# Design review: a minibinder for a Desulfovibrionaceae anti-sigma factor antagonist

The target, an anti-sigma factor antagonist from Desulfovibrionaceae (possibly a single domain of the protein): MQAGLELVTEKRGQAIVLHPMGRLDNATATAFQQGVERVLAMGETRIVVDLAGLEYISSAGMRALLALAMQLRSRPQGAVAFARPAGMVQDVLKLAGFHQMFTIHATLEDALQG

The starting design, a 70-residue minibinder: QNLRKLSKAEEKEVDEMARFYAEPLKRQIKENPSLKAKKLQQVETFVLYFGENPSEKKKLRERVKELLAQ

Structure prediction before any mutation:
């Protein structure tokens, strides 16, 4: 178990769903990025990030999410979607303008539909 | 104040972030030009959250504004 962040992955149809749980901050961003690298190394091109379990995000965390999106944009058929931010995470992402760059879905089902 | 020269890798990353952020905003402004002033105000918030240091913030701000002015 990683201190402050647990990253659960599951395959749903043709997408991989990432469930970061806990805090995505300076102390945990590298572990998140390493988990993402493992998923991308398997050749997956469609990623859904489920933010429901994320209790806190910092600037380093937001850069990590942006880096994932940029990596997928550079890949053939690459796609990222975000779902279910809540609490302070929802507020911070809105303030940072995340919704201007990405579609953020209220449900995981909608994010999986694309 | 605490400006330093960015490395080539840092400049590349800043350029990539700026393009990624600005492209959808450019389309939104083209579709509704009345949004331009509001979208330009949002640039400072983006720079605040995504620039890691004063030199990156300065460069990021410059690149985003250049891209939105096209």
């Amino acid at each position: 178990m990683q201190a402050g962040l647990e990253l659960v992955t599951e395959k749903r149809g043709q997408a991989i769903v990432l469930h970061p749980m806990g805090r995505l901050d300076n102390a945990t961003a590298t572990a998140f990025q390493q988990g993402v690298e493992r998923v991308l190394a398997m050749g997956e091109t469609r990623i859904v990030v489920d933010l429901a379990g994320l209790e806190y995000i910092s600037s380093a965390g937001m850069r990590a999410l942006l880096a994932l999106a940029m990596q997928l944009r550079s890949r053939p058929q690459g796609a990222v979607a975000f779902a279910r931010p809540a609490g302070m995470v929802q507020d911070v992402l809105k303030l940072a303008g995340f919704h201007q760059m990405f579609t953020i879905h209220a449900t995981l089902e909608d994010a999986l539909q694309g | 104040q605490n400006l330093r020269k960015l490395s080539k890798a840092e400049e590349k990353e800043v350029d990539e972030m700026a393009r990624f952020y600005a492209e959808p905003l450019k389309r939104q402004i083209k579709e509704n030009p009345s949004l331009k002033a509001k979208k330009l105000q949002q640039v400072e918030t983006f720079v605040l959250y995504f620039g890691e240091n004063p030199s990156e913030k300065k460069k990021l701000r410059e690149r985003v504004k250049e891209l939105l002015a096209q």

The site was a largely helical, nonpolar patch formed by the target's Met62, Leu66, Ala69, Met70, Leu95, Ala96, Phe98, Met101 and Phe102. The polar Ser59 and Gln100 and the positively charged Arg63 and Arg73 lay around it. The binder covered the patch with its first two helices and offered glutamates to both arginines.

All structures and binding outcomes described here were computed, and none was measured. Each round was compared with the parent sequence, the best design up to that point. Every residue named with a number of 59 or higher belongs to the target, and the rest belong to the binder.

## Helices 1 and 2 around Met101

Round 1 put alanine in place of the binder's Ser34, a helix 2 residue with no lasting contact with the target. With this swap, predicted binding held steady. Alanine made no contact either, which probably explains the tie, and the serine stayed.

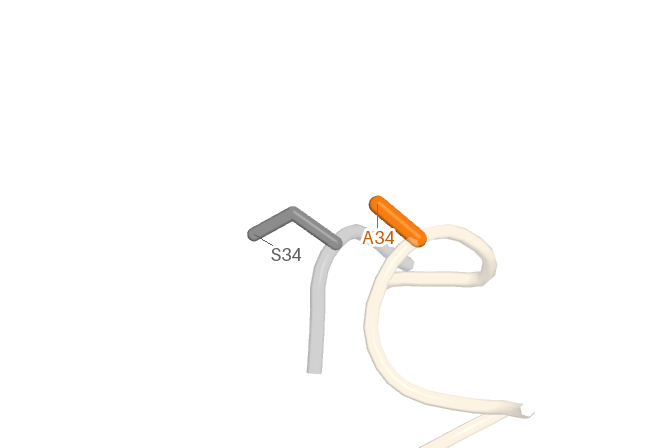
Alanine in place of Ser34, with no target residue near enough to draw; close-ups show the old side chain in gray, the new one in orange and target residues in blue. In every panel, a dashed line is a polar contact in that particular model; the text goes by what most predictions agree on, which may be fewer bonds.

Round 2 put isoleucine in place of Pro24, which sat in helix 1 and only grazed the target's Gln100 and Met101. Carrying this swap, the binder was predicted to bind far better than the parent sequence. Ile24 packed against Met101, and the binder's Phe46 now reached Leu66. The gain came even though Phe20 left Met101, Tyr49 lost its backbone hydrogen bond to Ser59, and Arg27 moved near the like-charged Arg73. Isoleucine probably covered the methionine more fully, and it also restored the backbone NH that proline denies a helix. This variant became the parent sequence.

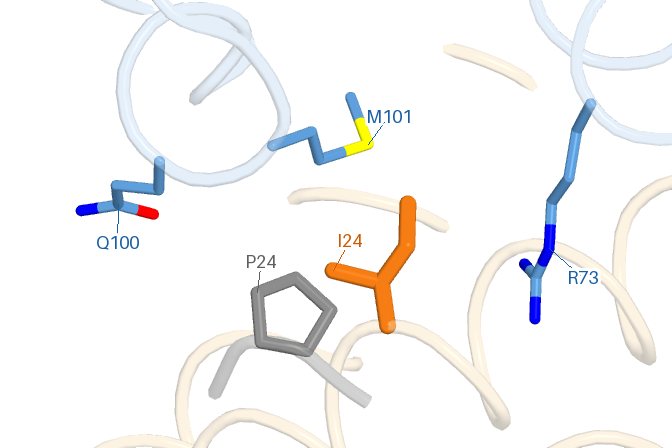
Isoleucine in place of Pro24, with the target's Arg73, Gln100 and Met101.

Round 3 combined valine in place of Ile24, isoleucine in place of Tyr49 and histidine in place of Phe50. Ile24 had rested on Met101, and Tyr49, in helix 2, on Met62, Leu95 and Ala96. The neighboring Phe50 had touched Met62, Arg63, Leu66, Phe98 and Met101, with a backbone hydrogen bond to Arg63. The variant showed a large loss in predicted affinity and was dropped. It could not be placed reliably on the target, so its contacts were unknown. A polar histidine in such nonpolar surroundings was a plausible cause, though two other contact residues shrank at the same time.

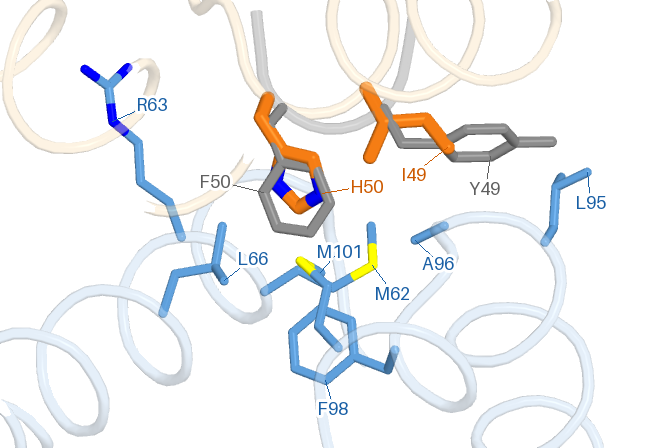
Histidine in place of Phe50 and isoleucine in place of Tyr49, with the target's Met62, Arg63, Leu66, Leu95, Ala96, Phe98 and Met101.

## The charged rim and the face of helix 2

Round 4 put aspartate in place of Glu23, a helix 1 residue that only brushed the target's Arg73 in the parent sequence. The computed outcome was flat for binding. Asp23 formed a salt bridge with Arg73, but an ion pair near solvent may barely repay the cost of shedding water. The swap was not kept.

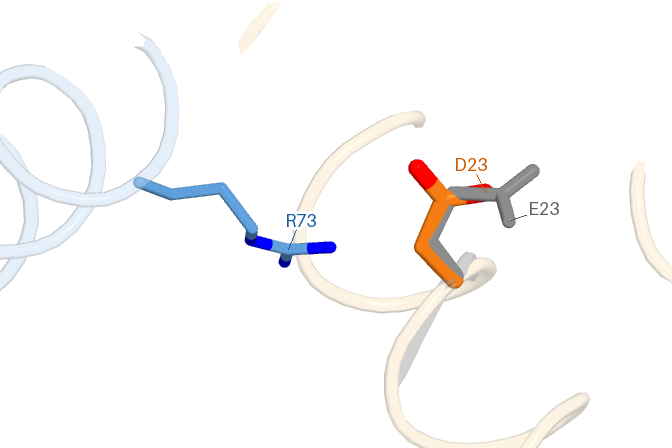
Aspartate in place of Glu23, with the target's Arg73.

Round 5 put glutamate in place of both Gln42 and Tyr49, and glutamine in place of Glu56. Gln42, in helix 2, had lain against Gln100, Tyr49 had covered Met62, Leu95 and Ala96, and Glu56, in helix 3, had paired with Arg63. Against the parent sequence, the variant lost on predicted affinity and was set aside. Glu42 hydrogen-bonded to Gln100 and Glu49 to Ser59, but position 49 let go of Leu95. Arg63 lost its contacts with position 56, Glu13 and Met17, as well as the hydrogen bond from the Phe50 backbone. The new polar bonds apparently could not offset a charge beside nonpolar surface and a poorly held arginine.

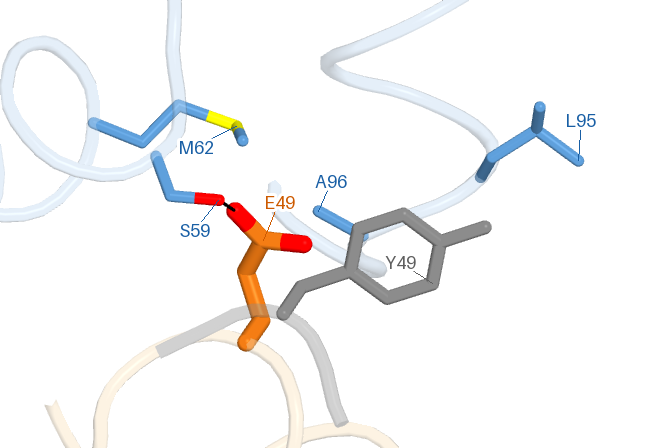
Glutamate in place of Tyr49, with the target's Ser59, Met62, Leu95 and Ala96.

Round 6 put tryptophan in place of both Ile24 and Phe46, and asparagine in place of Phe50. All three original residues had touched Met101, and both phenylalanines had also met Leu66. When these swaps were introduced, the model gave far looser binding and no trustworthy pose, so the parent sequence stood. The tryptophans may have crowded Met101, or asparagine may have been too polar for the patch beneath it. The effects could not be separated.

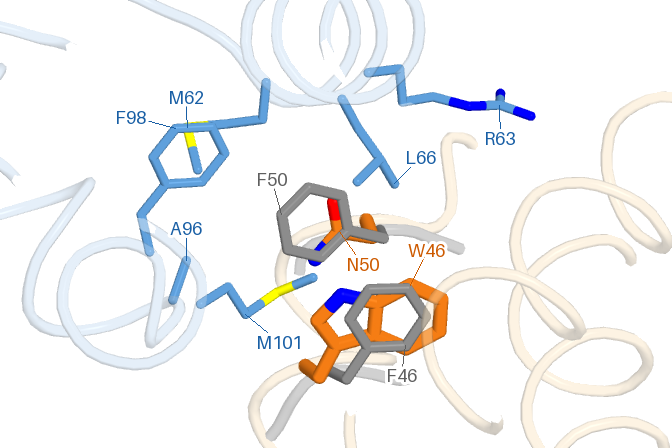
Asparagine in place of Phe50 and tryptophan in place of Phe46, with the target's Met62, Arg63, Leu66, Ala96, Phe98 and Met101.

## Along helix 1

Round 7 put arginine in place of Lys30, a helix 1 residue that did not engage the target. With arginine there, predicted binding was about the same. The new side chain kept the charge and also stayed clear of the target, so little change would be expected. Lysine was retained.

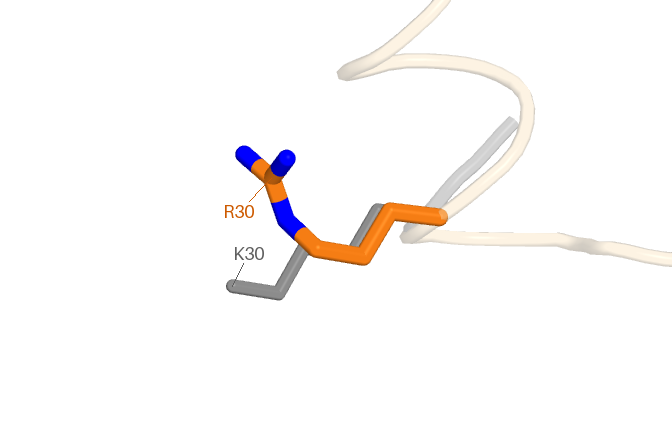
Arginine in place of Lys30, with no target residue near enough to draw.

Round 8 brought leucine in place of Phe20, methionine in place of Tyr21 and aspartate in place of Glu23. Phe20 had spanned the target's Leu66, Ala69, Met70, Arg73 and Phe102, while Tyr21 lay on Met101 and Glu23 skimmed Arg73. Carrying these swaps, the binder was predicted to bind far worse, and they were discarded. Leu20 reached only Leu66 and Arg73, whereas Met21 still met Met101 and Asp23 bridged to Arg73. Since the aspartate had been neutral alone, the likelier cause was the loss of one or both aromatic rings, with the contacts pointing toward position 20.

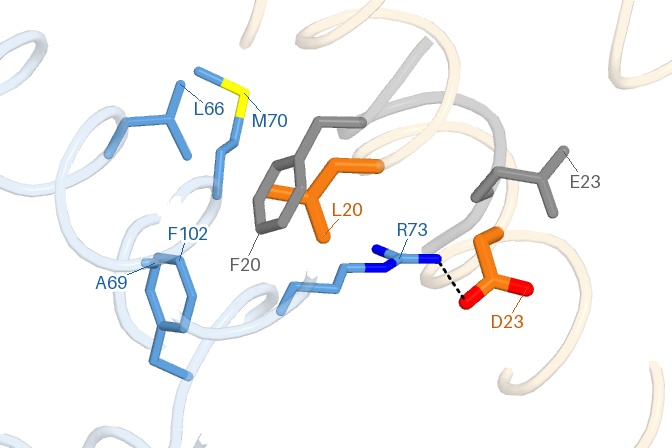
Leucine in place of Phe20 and aspartate in place of Glu23, with the target's Leu66, Ala69, Met70, Arg73 and Phe102.

Round 9 put leucine in place of Met17, tyrosine in place of Phe20 and tryptophan in place of Tyr49. Met17 had lain across Arg63, Leu66 and Met70, Phe20 across the surface from Leu66 to Phe102, and Tyr49 on Met62, Leu95 and Ala96. The variant showed a loss in modelled affinity and was not adopted. Leu17 touched only Leu66, and Phe50 slipped off Phe98. Tyr20 preserved the old ring's contacts, and Trp49 added Val92. A partly buried hydroxyl or a bulky indole may have disturbed the fit, but no single swap could be blamed.

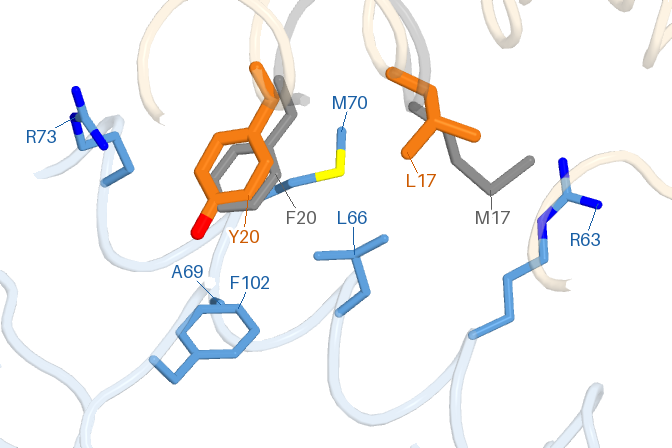
Tyrosine in place of Phe20 and leucine in place of Met17, with the target's Arg63, Leu66, Ala69, Met70, Arg73 and Phe102.

## The end of helix 2, between Arg63 and Leu95

Round 10 put lysine in place of Glu13, histidine in place of Tyr49 and valine in place of Gly51. Glu13, in helix 1, had formed a salt bridge with the target's Arg63, which Gly51 just grazed from the loop after helix 2. Tyr49 had covered Met62, Leu95 and Ala96. The computed outcome was negative for binding, leaving the parent sequence unchanged. Lys13 made no lasting contact, His49 kept Leu95 and Ala96, and Val51 still only grazed Arg63. That arginine also lost its packing with Met17 and Glu52 and its hydrogen bond to the Phe50 backbone. Reversing the charge beside it probably hurt, and valine may have strained a turn suited to glycine.

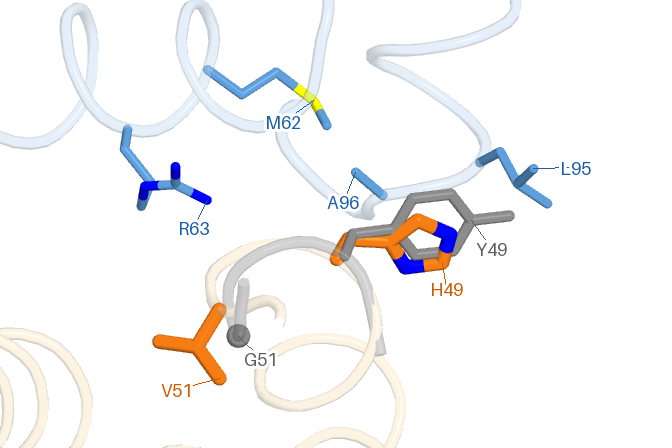
Histidine in place of Tyr49 and valine in place of Gly51, with the target's Met62, Arg63, Leu95 and Ala96.

Round 11 put leucine in place of both Gln28 and Lys36, and phenylalanine in place of Tyr49. Gln28, in helix 1, had hydrogen-bonded to the backbone of the target's Gln100. Lys36 had touched nothing on the target, and Tyr49 had its usual nonpolar partners. Against the parent sequence, the variant lost on predicted affinity and was dropped. Phe49 kept the tyrosine's contacts and Leu36 made none, but Leu28 hardly met Gln100, and Gln42 lost its packing there. The weakened hold on Gln100 was the most visible explanation.

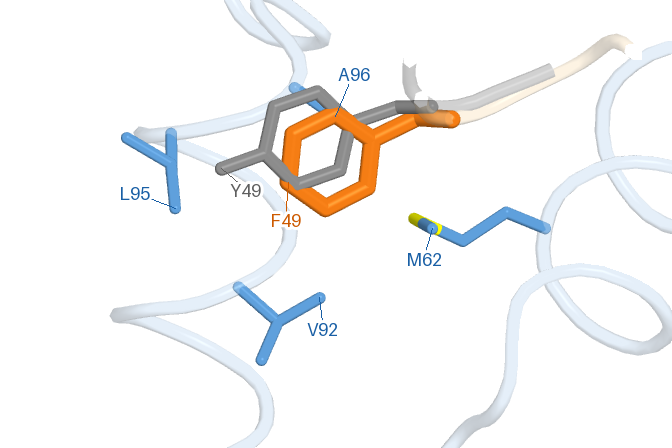
Phenylalanine in place of Tyr49, with the target's Met62, Val92, Leu95 and Ala96.

Round 12 combined serine in place of Phe46, phenylalanine in place of Tyr49 and tyrosine in place of Glu56. These positions had respectively covered Leu66 and Met101, covered Met62, Leu95 and Ala96, and paired with Arg63. Once the swaps were introduced, predicted binding was much looser, with no dependable placement on the target, and the variant was rejected. Trading a central ring for a small polar serine probably left a cavity, although that swap was not tested alone.

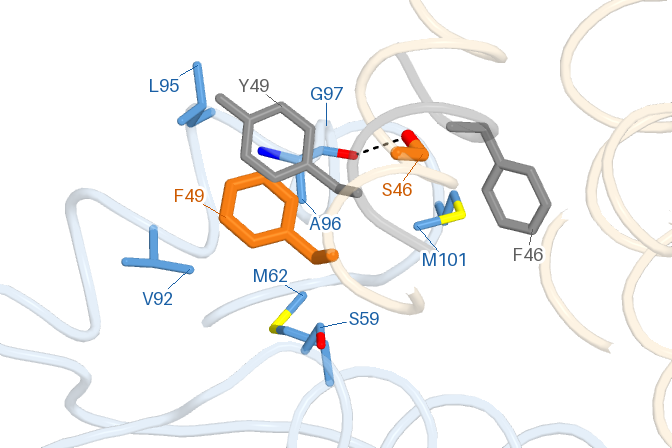
Phenylalanine in place of Tyr49 and serine in place of Phe46, with target residues including Met62, Leu95, Ala96 and Met101.

Round 13 put isoleucine in place of both Tyr49 and Phe50, and alanine in place of Glu56. The two rings had together covered Met62, Arg63, Leu66, Leu95, Ala96, Phe98 and Met101, and Glu56 had bridged to Arg63. With these swaps, predicted binding improved, and the variant became the parent sequence. Ile49 kept the tyrosine's partners and added a backbone hydrogen bond to Ser59. Ile50 held Met62, Leu66 and Arg63, including the backbone bond, but gave up Phe98 and Met101, and Ala56 made no contact.

Elsewhere, the binder's Phe20 regained Met101, Lys39 bonded to Gln100 as Gln42 left it, and Thr45 shifted from Ala96 to Leu95. The smaller side chains may have let the helices seat better, though the gain belonged to the set as a whole. The Glu56 salt bridge was evidently dispensable here.

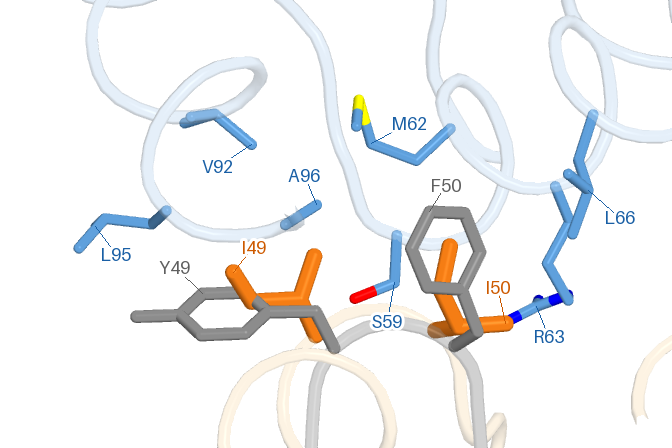
Isoleucine in place of both Phe50 and Tyr49, with the target's Ser59, Met62, Arg63, Leu66, Val92, Leu95 and Ala96.

Round 14 put asparagine in place of Ile24, proline in place of Lys39 and alanine in place of Ile50. Ile24 had packed on Met101, Lys39 had bonded to Gln100, and Ile50 had sat against Met62, Arg63 and Leu66. Carrying these swaps, the binder was expected to bind far worse, and none was kept. Asn24 still touched Met101 and hydrogen-bonded to Arg73, but Pro39 lost Gln100, and Ala50 scarcely reached Arg63 and Leu66. Neighboring contacts rearranged, with Phe20 leaving Met101 and Ile49 leaving Leu95. Thinner nonpolar packing and a proline within helix 2 were both plausible costs.

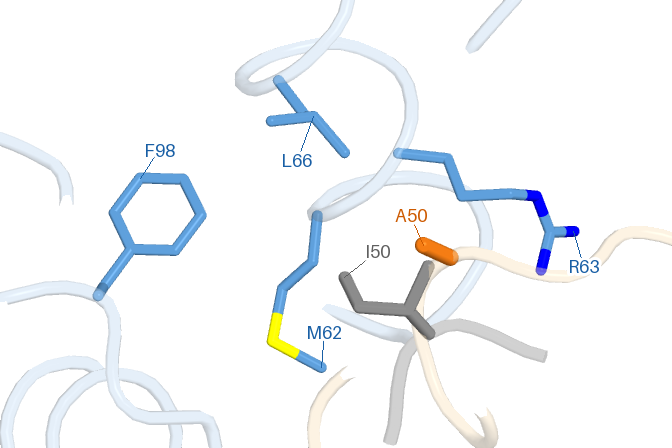
Alanine in place of Ile50, with the target's Met62, Arg63, Leu66 and Phe98.

Round 15 put isoleucine in place of Val43, phenylalanine in place of Ile50 and alanine in place of Lys58. Of the three, only Ile50 had engaged the target, at Met62, Arg63 and Leu66. The variant showed a large loss in computed affinity and was discarded. Ile43 and Ala58 stayed off the target. Phe50 reached further, to Ala96, Phe98 and Met101, but lacked the backbone bond to Arg63. Met17 also lost Arg63, Phe20 lost Met101 and Thr45 lost Leu95. The ring had been tolerated in earlier designs, so it may have fitted poorly with its new neighbors, or the other swaps may have disturbed the binder's own fold.

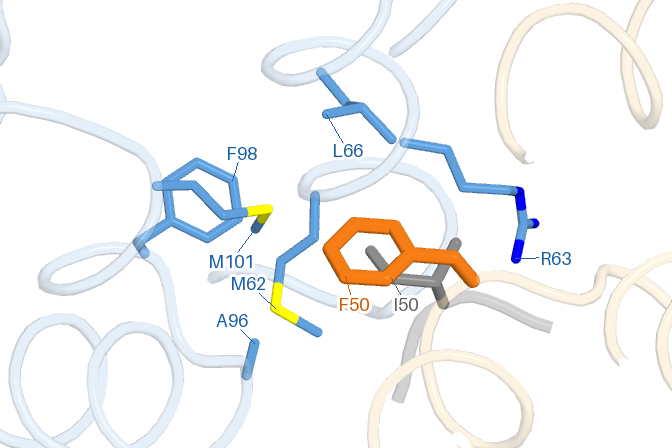
Phenylalanine in place of Ile50, with the target's Met62, Arg63, Leu66, Ala96, Phe98 and Met101.

## Both helices around Leu66

Round 16 put leucine in place of Met17, aspartate in place of Glu23 and histidine in place of Ile49. Met17 had touched Arg63, Leu66 and Met70, and Glu23 had by now formed a salt bridge with Arg73. Ile49 had covered Met62, Leu95 and Ala96, with a backbone bond to Ser59. The computed outcome was positive for binding, and this became the parent sequence.

Leu17 kept Arg63 and Leu66, Asp23 kept the salt bridge, and His49 kept only Leu95 and Ala96. Ile50 gained Ala96, while Phe20 lost Leu66 and Met101, and Lys39 lost Gln100. These contacts did not explain the gain. Each swap had appeared in a variant predicted to bind worse, a reminder that a combined result is no verdict on its parts.

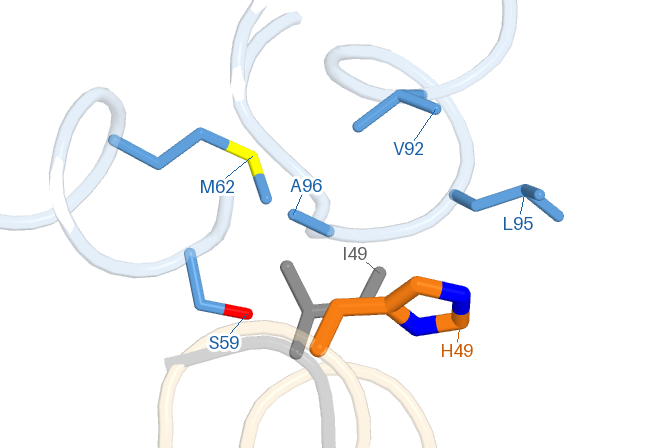
Histidine in place of Ile49, with the target's Ser59, Met62, Val92, Leu95 and Ala96.

Round 17 put phenylalanine in place of Leu17, alanine in place of Phe20 and tyrosine in place of Phe46. Leu17 had packed on Arg63 and Leu66, Phe20 on Ala69, Met70, Arg73 and Phe102, and Phe46 on Leu66 and Met101. Against the parent sequence, the variant lost heavily on predicted affinity, yielded no credible pose and was dropped. Removing the ring at position 20 was a likely cause, consistent with round 8, though added bulk at 17 and a hydroxyl at 46 could have contributed.

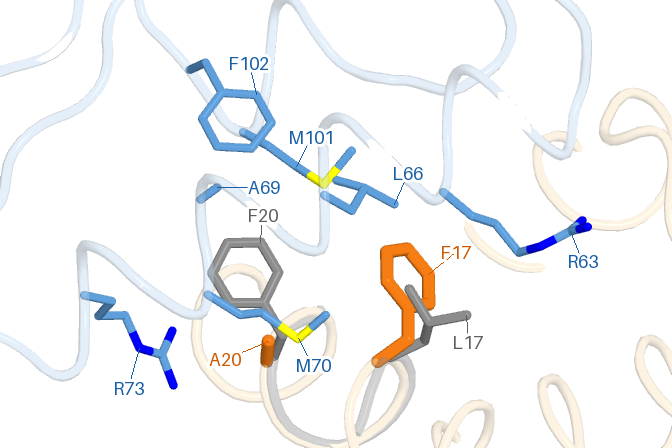
Alanine in place of Phe20 and phenylalanine in place of Leu17, laid onto the earlier design's pose with the target's Arg63, Leu66, Ala69, Met70, Arg73, Met101 and Phe102.

## The interface as a whole

The best design came from round 16 and differed from the start by Leu17, Asp23, Ile24, His49, Ile50 and Ala56. It was predicted to bind far better than the starting design, with a confidently modelled interface.

Its sequence: QNLRKLSKAEEKEVDELARFYADILKRQIKENPSLKAKKLQQVETFVLHIGENPSAKKKLRERVKELLAQ

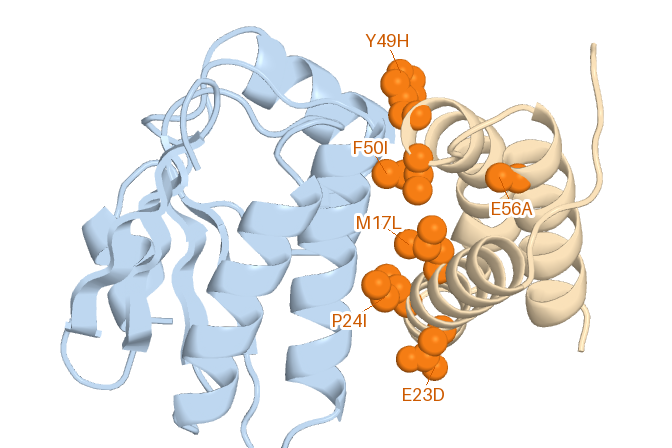
The whole final complex, with the target in pale blue, the binder in pale orange and the side chains that differ from the start as orange spheres.

The predictions favored a well-fitted nonpolar center. The clearest evidence was for isoleucine over proline at binder position 24, against the target's Met101, the only gain traced to a single swap. They also favored keeping Phe20 over Ala69, Met70 and Phe102, and Phe46 over Leu66 and Met101, with Tyr21 alongside. Position 50 suited a substantial nonpolar side chain on Met62 and Leu66, and isoleucine featured in the best designs. Position 17 accepted methionine or leucine, and position 49 accepted tyrosine, isoleucine or histidine over Leu95 and Ala96, depending on their neighbors.

At the rim, the favored designs kept Glu13 and the backbone of position 50 on Arg63, an acidic residue at 23 near Arg73, and Gln28 near Gln100. Extra salt bridges or wider contact did not by themselves bring better predicted binding. On evidence from combined swaps, the predictions argued against shrinking Phe20 or Phe46, small or polar residues at 50, tryptophans crowding Met101, glutamate at 49, proline within helix 2 and a positive charge at 13 facing Arg63.